# Reading a binder interface, edit by edit: an antitoxin Xre/MbcA/ParS toxin-binding domain protein from Pseudomonas

Target sequence: MAPSIANRAVLTALDRKPTEHLTHARIEELSELHVFLLVREGFELTDVQAMIALSELYSSSKLIERITGKPSRPKQGKVAESTTGRLSPIQSAIAFQYAKVLEHATTVFGTLRLAEEWLAKPCRRLDDQSPLDLAGNPVGFQVIENYLERIELGVYQ

Starting binder sequence: NDLIEEFRRIAKRFGLKDEAEDFLRELRRMAGRFISDEEFQEILEVVIKRIKKNNKSKRYARRELRVAKYALLSIRRRRRRARRR

A model of the two together, with the target as the first chain:
């Protein structure tokens, strides 16, 4: 039985990894240049929101405000269909950092729940900062990615 | 109608009443403008099936509902642009 186009779109979205919500393709199939061009074009806000929705931690952390530098609009003061718009290249790069960290940490720790626990907790090796607090800065992002990489390698002495 | 009640019952069982009503609100806003009645039922059936079959915890069910909601908004955006042509 072949589902409708809309049905397939919902099913596909439910199975996507964090970066796939932003790029609409598996990251392994994209060159670094292609990712750069997507970031320069800018991600759709609804795609960033879909990525955030994958995670209880991200959903509760006002990540849109962190990415855009603007307060989220409250539901009562809403403008219907405030889903139009692309993030700037800088905002899109930050969104991609959050997506990469979530995806990488999930792989390293084995489950999303464990990745979220690590992301949320202050860590002595990070000067008592949480990994989530570092992920929105390019330098902090690199610190986090290096840390995750060391955890992966330490499993195989 | 029966499908909507089944969806609400399942969501209530998982303690996800607010998320379920949020999803239904967006789905109903799209009905007749951006999706057909048949698509409405198919989408709701898919979400119910995912929550029942692949999710034994509140955290997973909540994630499925939230992601499905933003998938609807993406569909609406694409179909709205197509209508303007």
């Amino acid at each position: 039985m072949a589902p409708s186009i809309a049905n397939r779109a919902v099913l596909t979205a439910l199975d996507r990894k964090p970066t796939e919500h932003l790029t609409h393709a598996r990251i392994e199939e994209l060159s670094e240049l292609h990712v750069f061009l997507l970031v320069r074009e800018g991600f759709e806000l609804t795609d960033v929101q879909a990525m955030i929705a994958l995670s209880e931690l991200y959903s509760s952390s006002k990540l849109i405000e962190r990415i855009t530098g603007k307060p989220s609009r409250p539901k009562q003061g809403k403008v219907a269909e405030s889903t139009t718009g692309r993030l700037s290249p800088i905002q899109s790069a930050i969104a991609f950092q959050y997506a990469k960290v979530l995806e990488h940490a999930t792989t390293v720790f084995g489950t999303l729940r464990l990745a979220e626990e690590w992301l949320a907790k202050p860590c002595r090796r990070l000067d008592d900062q949480s990994p989530l607090d570092l992920a929105g800065n390019p330098v902090g992002f690199q610190v986090i990615e290096n840390y995750l990489e060391r955890i992966e390698l330490g499993v195989y002495q | 109608n029966d499908l909507i009640e089944e969806f609400r019952r399942i969501a209530k069982r998982f303690g996800l009443k607010d998320e379920a009503e949020d999803f239904l609100r967006e789905l109903r806003r799209m009905a007749g403008r951006f999706i057909s009645d048949e698509e409405f039922q198919e989408i709701l059936e898919v979400v119910i099936k995912r929550i029942k079959k692949n999710n034994k915890s509140k955290r997973y069910a909540r994630r499925e509902l939230r992601v499905a909601k933003y998938a609807l908004l993406s569909i609406r955006r694409r179909r709205r642009r197509a209508r303007r042509r």

All structures and binding outcomes described here are computed predictions; nothing has been measured.

## Helix 4 of the binder beside T46 and V10

Trial 1. Would Y70W make the binder better than the best design so far, which at this point is the starting design?

Result: Probably not; predicted binding looks unchanged, and the best design so far stays as it is. Y70 sits on the binder's helix 4, where its ring lies against the target's Q49, A50 and A53. W70 keeps the contacts with Q49 and A50, gives up A53 and picks up the target's T46. One aromatic side chain replaces another, so the likely reading is that a similar contact surface is kept, with one neighbor traded for another.

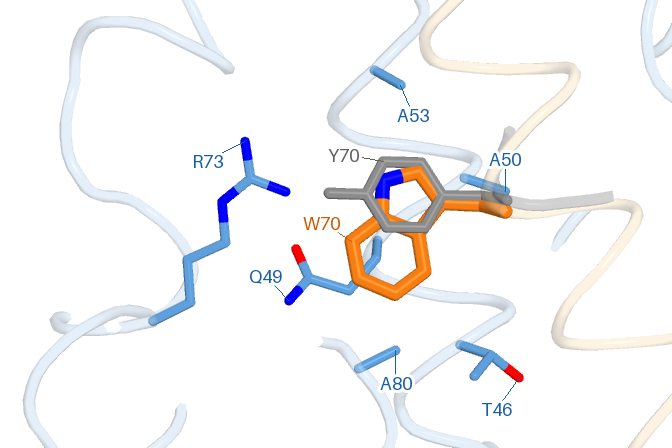
Close-up of Y70W, with the old side chain in gray, the new one in orange and the target's residues, including T46, Q49, A50 and A53, in blue. Throughout, dashed lines are the polar contacts of just the one model drawn; the description keeps to bonds found in a majority of the models.

Trial 2. Would you expect R62A and L73I, made together, to loosen this binder's hold on the target?

Result: No, the predicted hold is unchanged, and the pair is not carried forward. Both positions are on the binder's helix 4. R62 forms a salt bridge with the target's E56, and A62, small and uncharged, has no lasting contact with the target. At the other position, L73 only grazes the target's T46, while I73 settles against it. The gain at 73 may offset the loss at 62, but the two edits are never tested apart, so this remains a guess.

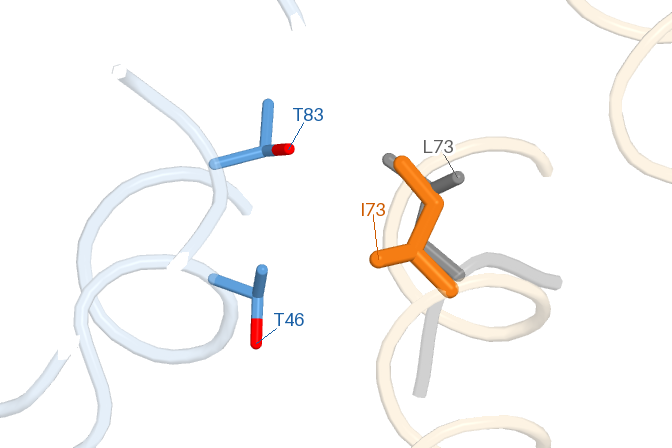
Close-up of L73I, with the target's T46 and T83.

Trial 3. Does the pair L72F and L73I strengthen how the binder holds onto the target?

Result: No, predicted binding gets weaker, and the best design so far stands. In that design, the binder's L72 has slight contact with the target's V10, and L73 has slight contact with T46. After the edits, neither F72 nor I73 can be placed reliably in the model. I73 also appears in trial 2, where its pair causes no predicted loss, so suspicion leans toward the bulkier F72. No trial isolates it, however.

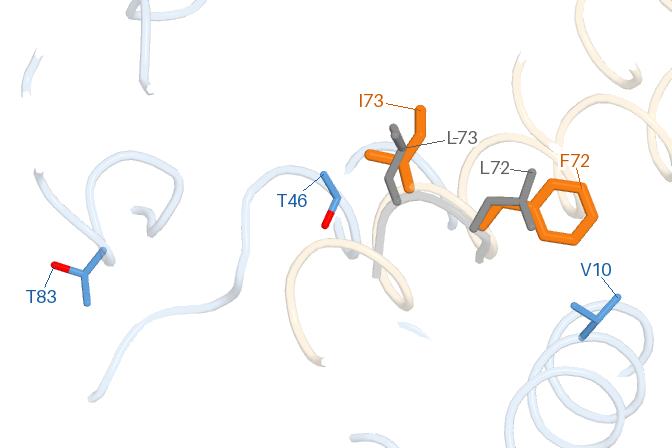
Close-up of L73I and L72F, with the target's V10, T46 and T83.

## Contacts with L54, D15 and E44

Trial 4. I only have budget for variants that improve binding. Does R63L qualify?

Result: It doesn't; predicted binding goes down, and R63 stays. This helix 4 residue of the binder lies against the target's L54 and L112. Leucine might seem a natural partner for two leucines, yet L63 has no dependable position in the model. The edit removes a positive charge, and that may be what costs the binder here, although R63 has no salt bridge in the predicted contacts.

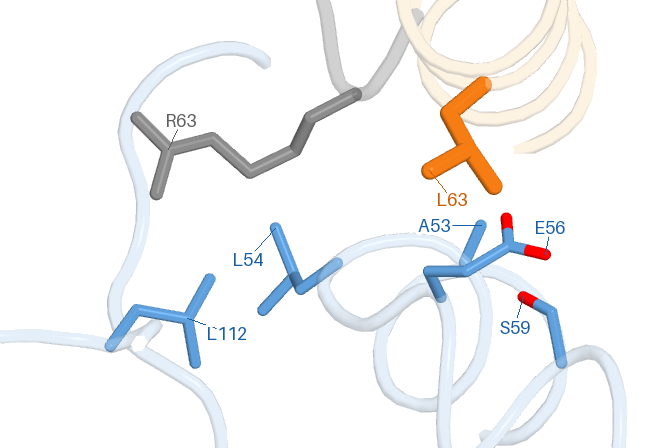
Close-up of R63L, with the target's A53, L54, E56, S59 and L112.

Trial 5. What happens to predicted affinity for the target when R50M and R81E are introduced into the binder together?

Result: Predicted affinity falls, and neither edit is kept. R50, on the binder's helix 3, lies against the target's L14 and forms a salt bridge with D15. R81, near the end of helix 4, forms one with the target's E44, though it also sits close to the like-charged R86. M50 has no charge to offer D15, and E81 brings a negative charge toward the negative E44. Neither new side chain is placed with confidence. Lost charge pairing is the likely reason, but the trial cannot divide the blame between the two positions.

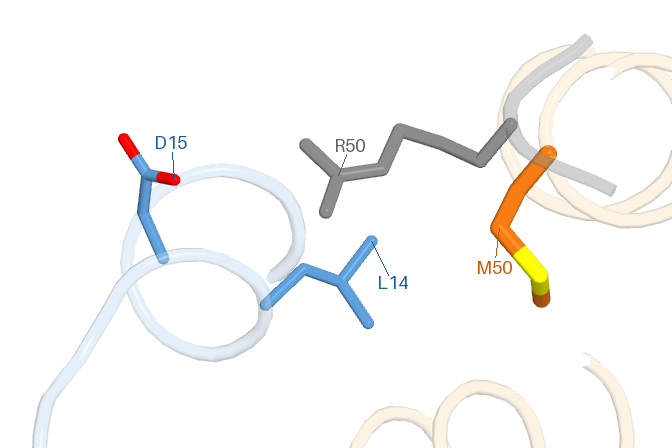
Close-up of R50M, with the target's L14 and D15.

Trial 6. Could you possibly give me your verdict on R63K: a help, a hindrance, or neither for binding the target?

Result: A help, by prediction; the design with K63 becomes the best design so far. K63 still lies against the target's L54 but no longer reaches L112, so the contact list grows shorter while the predicted binding improves. Lysine keeps the positive charge that leucine removes in trial 4, which fits the idea that charge matters at this position. Why lysine should outdo arginine is not something the contacts explain.

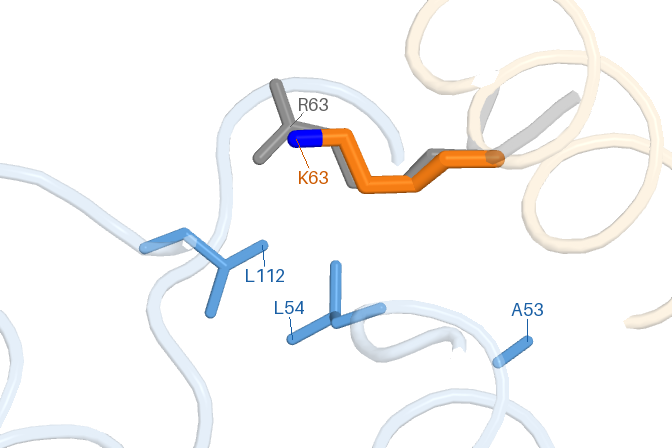
Close-up of R63K, with the target's A53, L54 and L112.

## Helix 4 of the binder near V10 and E116

Trial 7. Would L72K make the binder better?

Result: Probably not; it looks much worse, and L72 is retained. The binder's L72 makes only light contact with the target's V10, yet the predicted loss is large. K72 has no trustworthy placement. The probable reason is that lysine brings a charge to a spot whose one recorded neighbor is apolar.

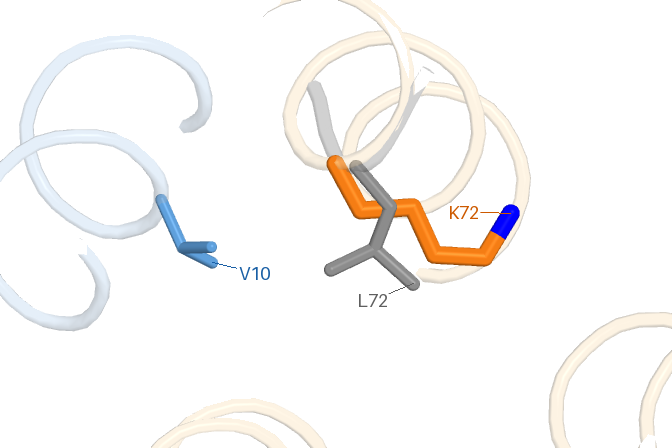
Close-up of L72K, with the target's V10.

Trial 8. Would you expect R59F to loosen this binder's hold on the target?

Result: Yes, it loosens by prediction, and the best design so far keeps R59. This residue, on the binder's helix 4, rests against the target's E56 and forms a salt bridge with E116. F59 still rests against E56, but the bridge to E116 is gone. Elsewhere, the binder's R66 gains a salt bridge with E56, which evidently does not make up the difference. An uncharged ring cannot pair with an acidic residue, and that is the likeliest cause of the loss.

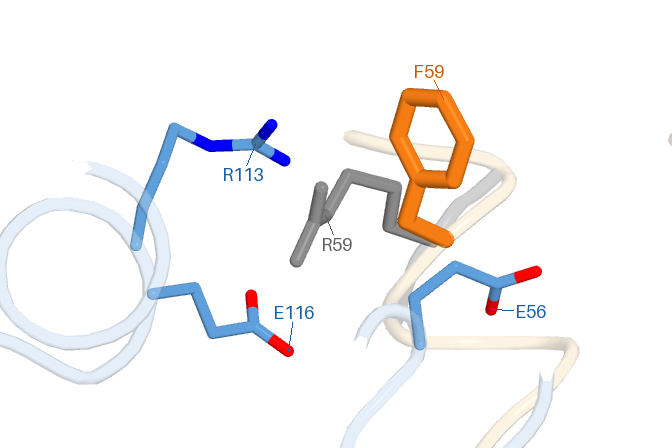
Close-up of R59F, with the target's E56, R113 and E116.

## Helix 3 at A6 and V10, helix 4 at L54

Trial 9. Does the pair I43V and R81K strengthen how the binder holds onto the target?

Result: No, predicted binding stays roughly where it was, and the pair is set aside. On the binder's helix 3, V43 keeps both of I43's contacts, the target's A6 and V10. On helix 4, K81 loses the salt bridge with the target's E44 and sits near the like-charged R86. Two contacts appear elsewhere: the backbone of the binder's E42 hydrogen-bonds to the target's N7, and R66 forms a salt bridge with E56. These gains may balance the lost bridge, though the paired edits leave that open.

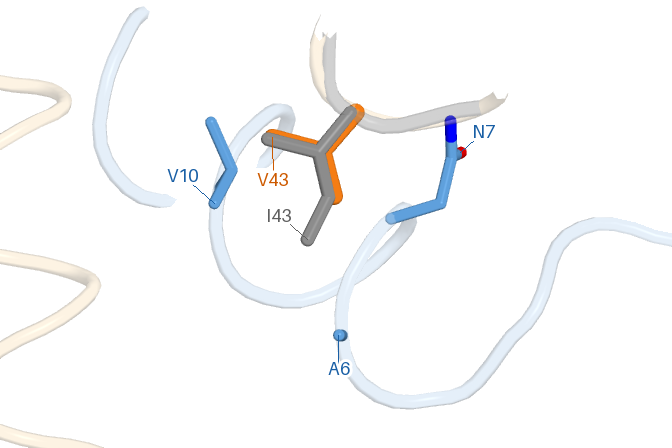
Close-up of I43V, with the target's A6, N7 and V10.

Trial 10. I only have budget for variants that improve binding. Does K63W qualify?

Result: It doesn't; predicted binding drops sharply, and K63 remains. The binder's lysine rests against the target's L54, while W63 cannot be placed reliably. Tryptophan is large and carries no charge. Along with trials 4 and 6, this supports the inference that position 63 needs a positive side chain: both uncharged replacements lose, and both charged residues do better.

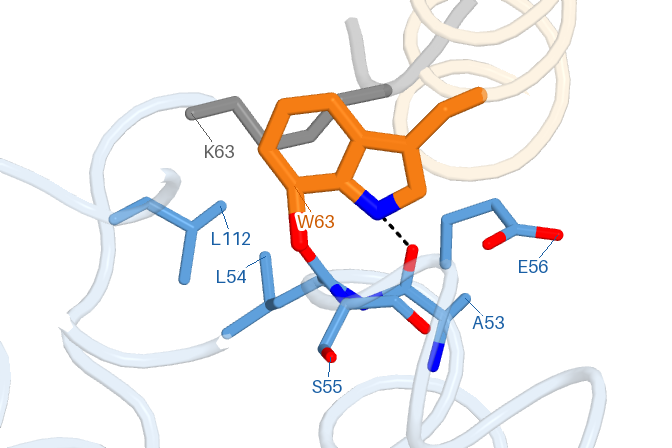
Close-up of K63W, with the target's A53, L54, S55, E56 and L112.

## Helix 3 by S4, N7 and L11, and helix 4 by E44

Trial 11. What happens to predicted affinity for the target when E42T and V46Q are introduced into the binder?

Result: Predicted affinity falls steeply, and both original residues stay. On the binder's helix 3, E42 hydrogen-bonds to the target's S4 and lies against N7, while V46 lies against L11. Neither T42 nor Q46 has a dependable position. The edits take away a charged side chain and an apolar one together, so the loss of these anchors is a plausible cause, but how much each contributes is unknown.

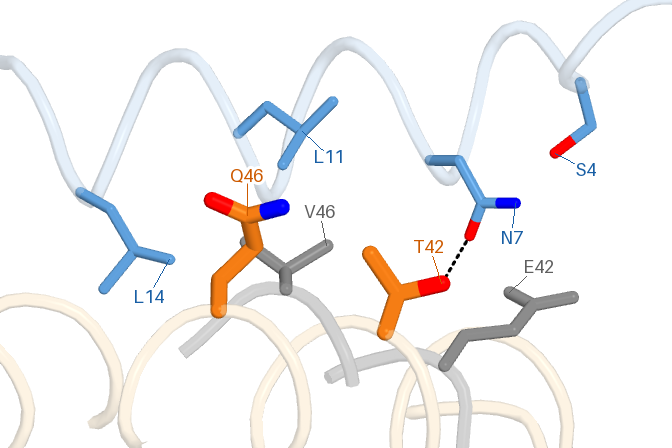
Close-up of E42T and V46Q, with the target's S4, N7, L11 and L14.

Trial 12. Could you possibly give me your verdict on V46S with R77Q: a help, a hindrance, or neither for binding the target?

Result: A help, by prediction; the design carrying both edits becomes the best design so far. On the binder's helix 3, S46 keeps V46's contact with the target's L11 and adds a hydrogen bond to N7. On helix 4, R77 lies against the target's E44 and forms a salt bridge with it, whereas Q77 makes a hydrogen bond to E44 instead. Other binder residues shift too: I43 reaches N7, S74 hydrogen-bonds to D47 and R78 forms a salt bridge with D47, while E39 leaves A6. Serine is small and polar, which may suit a spot between N7 and L11, but the credit cannot be assigned to either edit.

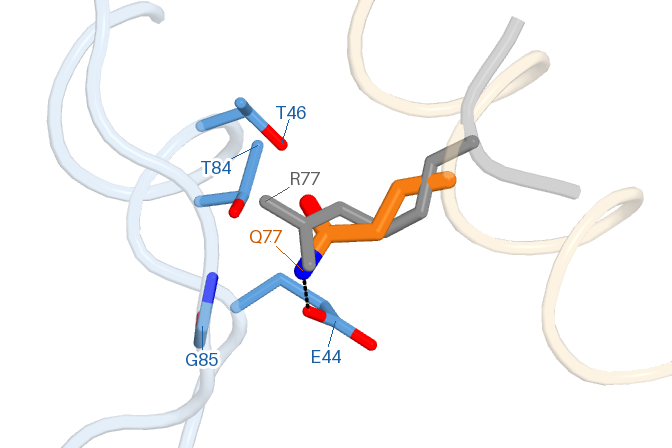
Close-up of R77Q, with the target's E44, T46, T84 and G85.

## Helix 4 of the binder at L14, H24 and D47

Trial 13. Would E64T make the binder better?

Result: Probably, yes; predicted binding improves, and T64 joins the best design so far. The binder's E64 has only marginal contact with the target's L14, while T64 rests against it. Threonine has no charge and carries a methyl group, so it is likely a better neighbor for an apolar leucine than glutamate is. This edit is made alone, so the predicted gain belongs to it.

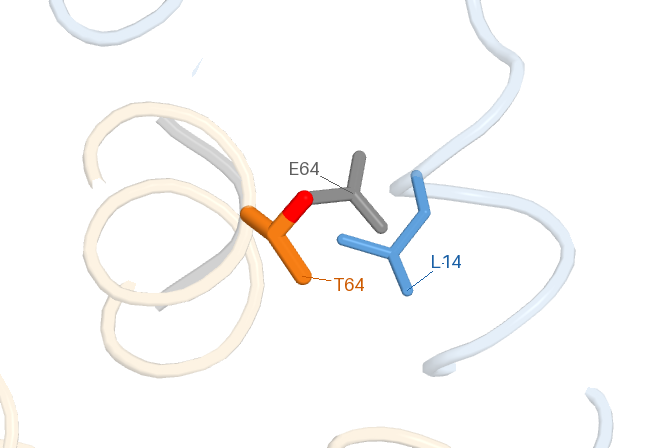
Close-up of E64T, with the target's L14.

Trial 14. Would you expect S57D and S74R, made together, to loosen this binder's hold on the target?

Result: No, they tighten it by prediction, and both are carried into the best design so far. Position 57, in a loop of the binder, has no steady contact with the target before or after. On helix 4, S74 has a hydrogen bond to the target's D47. R74 replaces it with a salt bridge to D47, and also hydrogen-bonds to H24 and lies against it, despite sitting near the like-charged R16. The binder's I43 also regains contact with V10. The contacts point to R74, whose charge complements D47, though the edits are not separated.

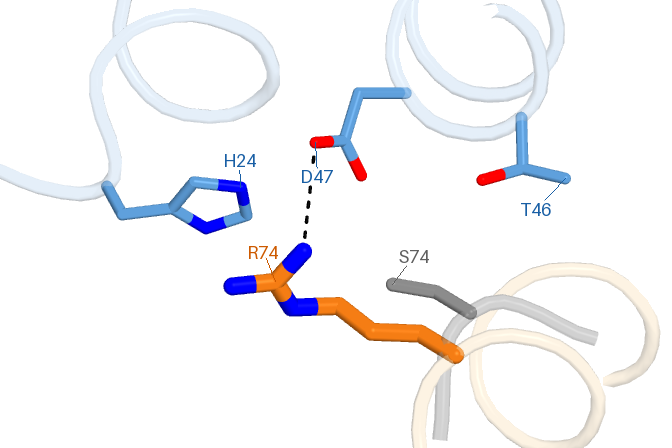
Close-up of S74R, with the target's H24, T46 and D47.

## The apolar patch from A13 to L54

Trial 15. Does the pair K49E and V67I strengthen how the binder holds onto the target?

Result: No, predicted binding stays roughly where it was, and the best design so far is unchanged. K49, on the binder's helix 3, has no steady contact with the target, and neither does E49. On helix 4, V67 lies against the target's A13, L14 and A53. The larger I67 keeps A13, L14 and A53 and adds H21, A50 and L54, while the binder's R66 also comes to rest against A53. The longer contact list brings no predicted gain, and the contacts do not say why.

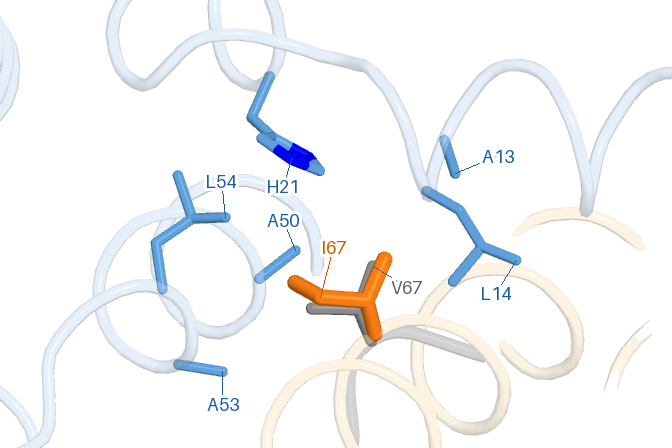
Close-up of V67I, with the target's A13, L14, H21, A50, A53 and L54.

## The complete interface

The best design overall is the one reached in trial 14. It carries R63K, V46S, R77Q, E64T, S57D and S74R, and is predicted to bind far better than the starting design.

Final binder sequence: NDLIEEFRRIAKRFGLKDEAEDFLRELRRMAGRFISDEEFQEILESVIKRIKKNNKDKRYARKTLRVAKYALLRIRQRRRRARRR

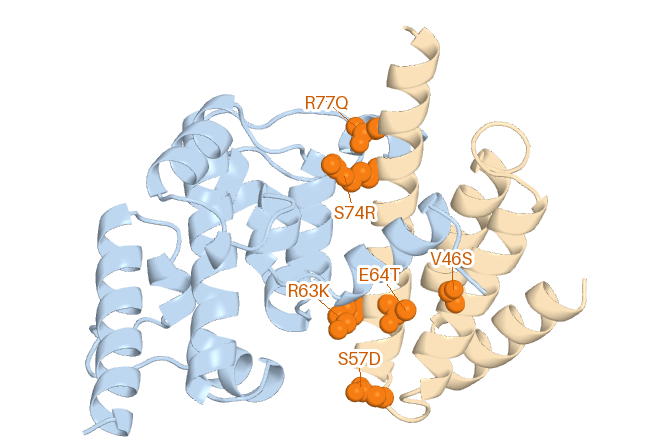
The whole final complex, with the target in pale blue, the binder in pale orange and the side chains that differ from the start as orange spheres.

## What this target wants from a binder

The predictions favor a binder that sets two helices against the target, with apolar side chains in the middle and charged ones matched to the target's acidic residues. On helix 3, I43 covers the target's A6, N7 and V10, and valine seems to serve as well there. On helix 4, V67 covers A13, L14 and A53, and Y70 covers Q49, A50 and A53. Isoleucine at 67 and tryptophan at 70 bring no predicted gain, so extra bulk is not worth seeking for its own sake.

Around that center, positive side chains are favored where the target is acidic: R59 for E116, R74 for D47 and, with less certainty, R50 for D15. Position 63 favors lysine, then arginine, over leucine or tryptophan. R62 pairs with E56, but the pair of edits that removes it costs nothing overall. At 81, lysine looks tolerable, while glutamate appears only in a losing pair.

Smaller polar residues also have a place. T64 suits L14 better than glutamate does, and S46 can serve both N7 and L11, though its benefit is seen only alongside Q77. E42 is best kept for S4 and N7, since the pair that replaces it fares very badly.

The predictions warn most clearly against a charge at 72, beside V10, and against uncharged side chains at 63 and 59. Phenylalanine at 72 is also doubtful. More contacts do not guarantee a better prediction: K63 improves on arginine with fewer, and I67 gains several without improving the design.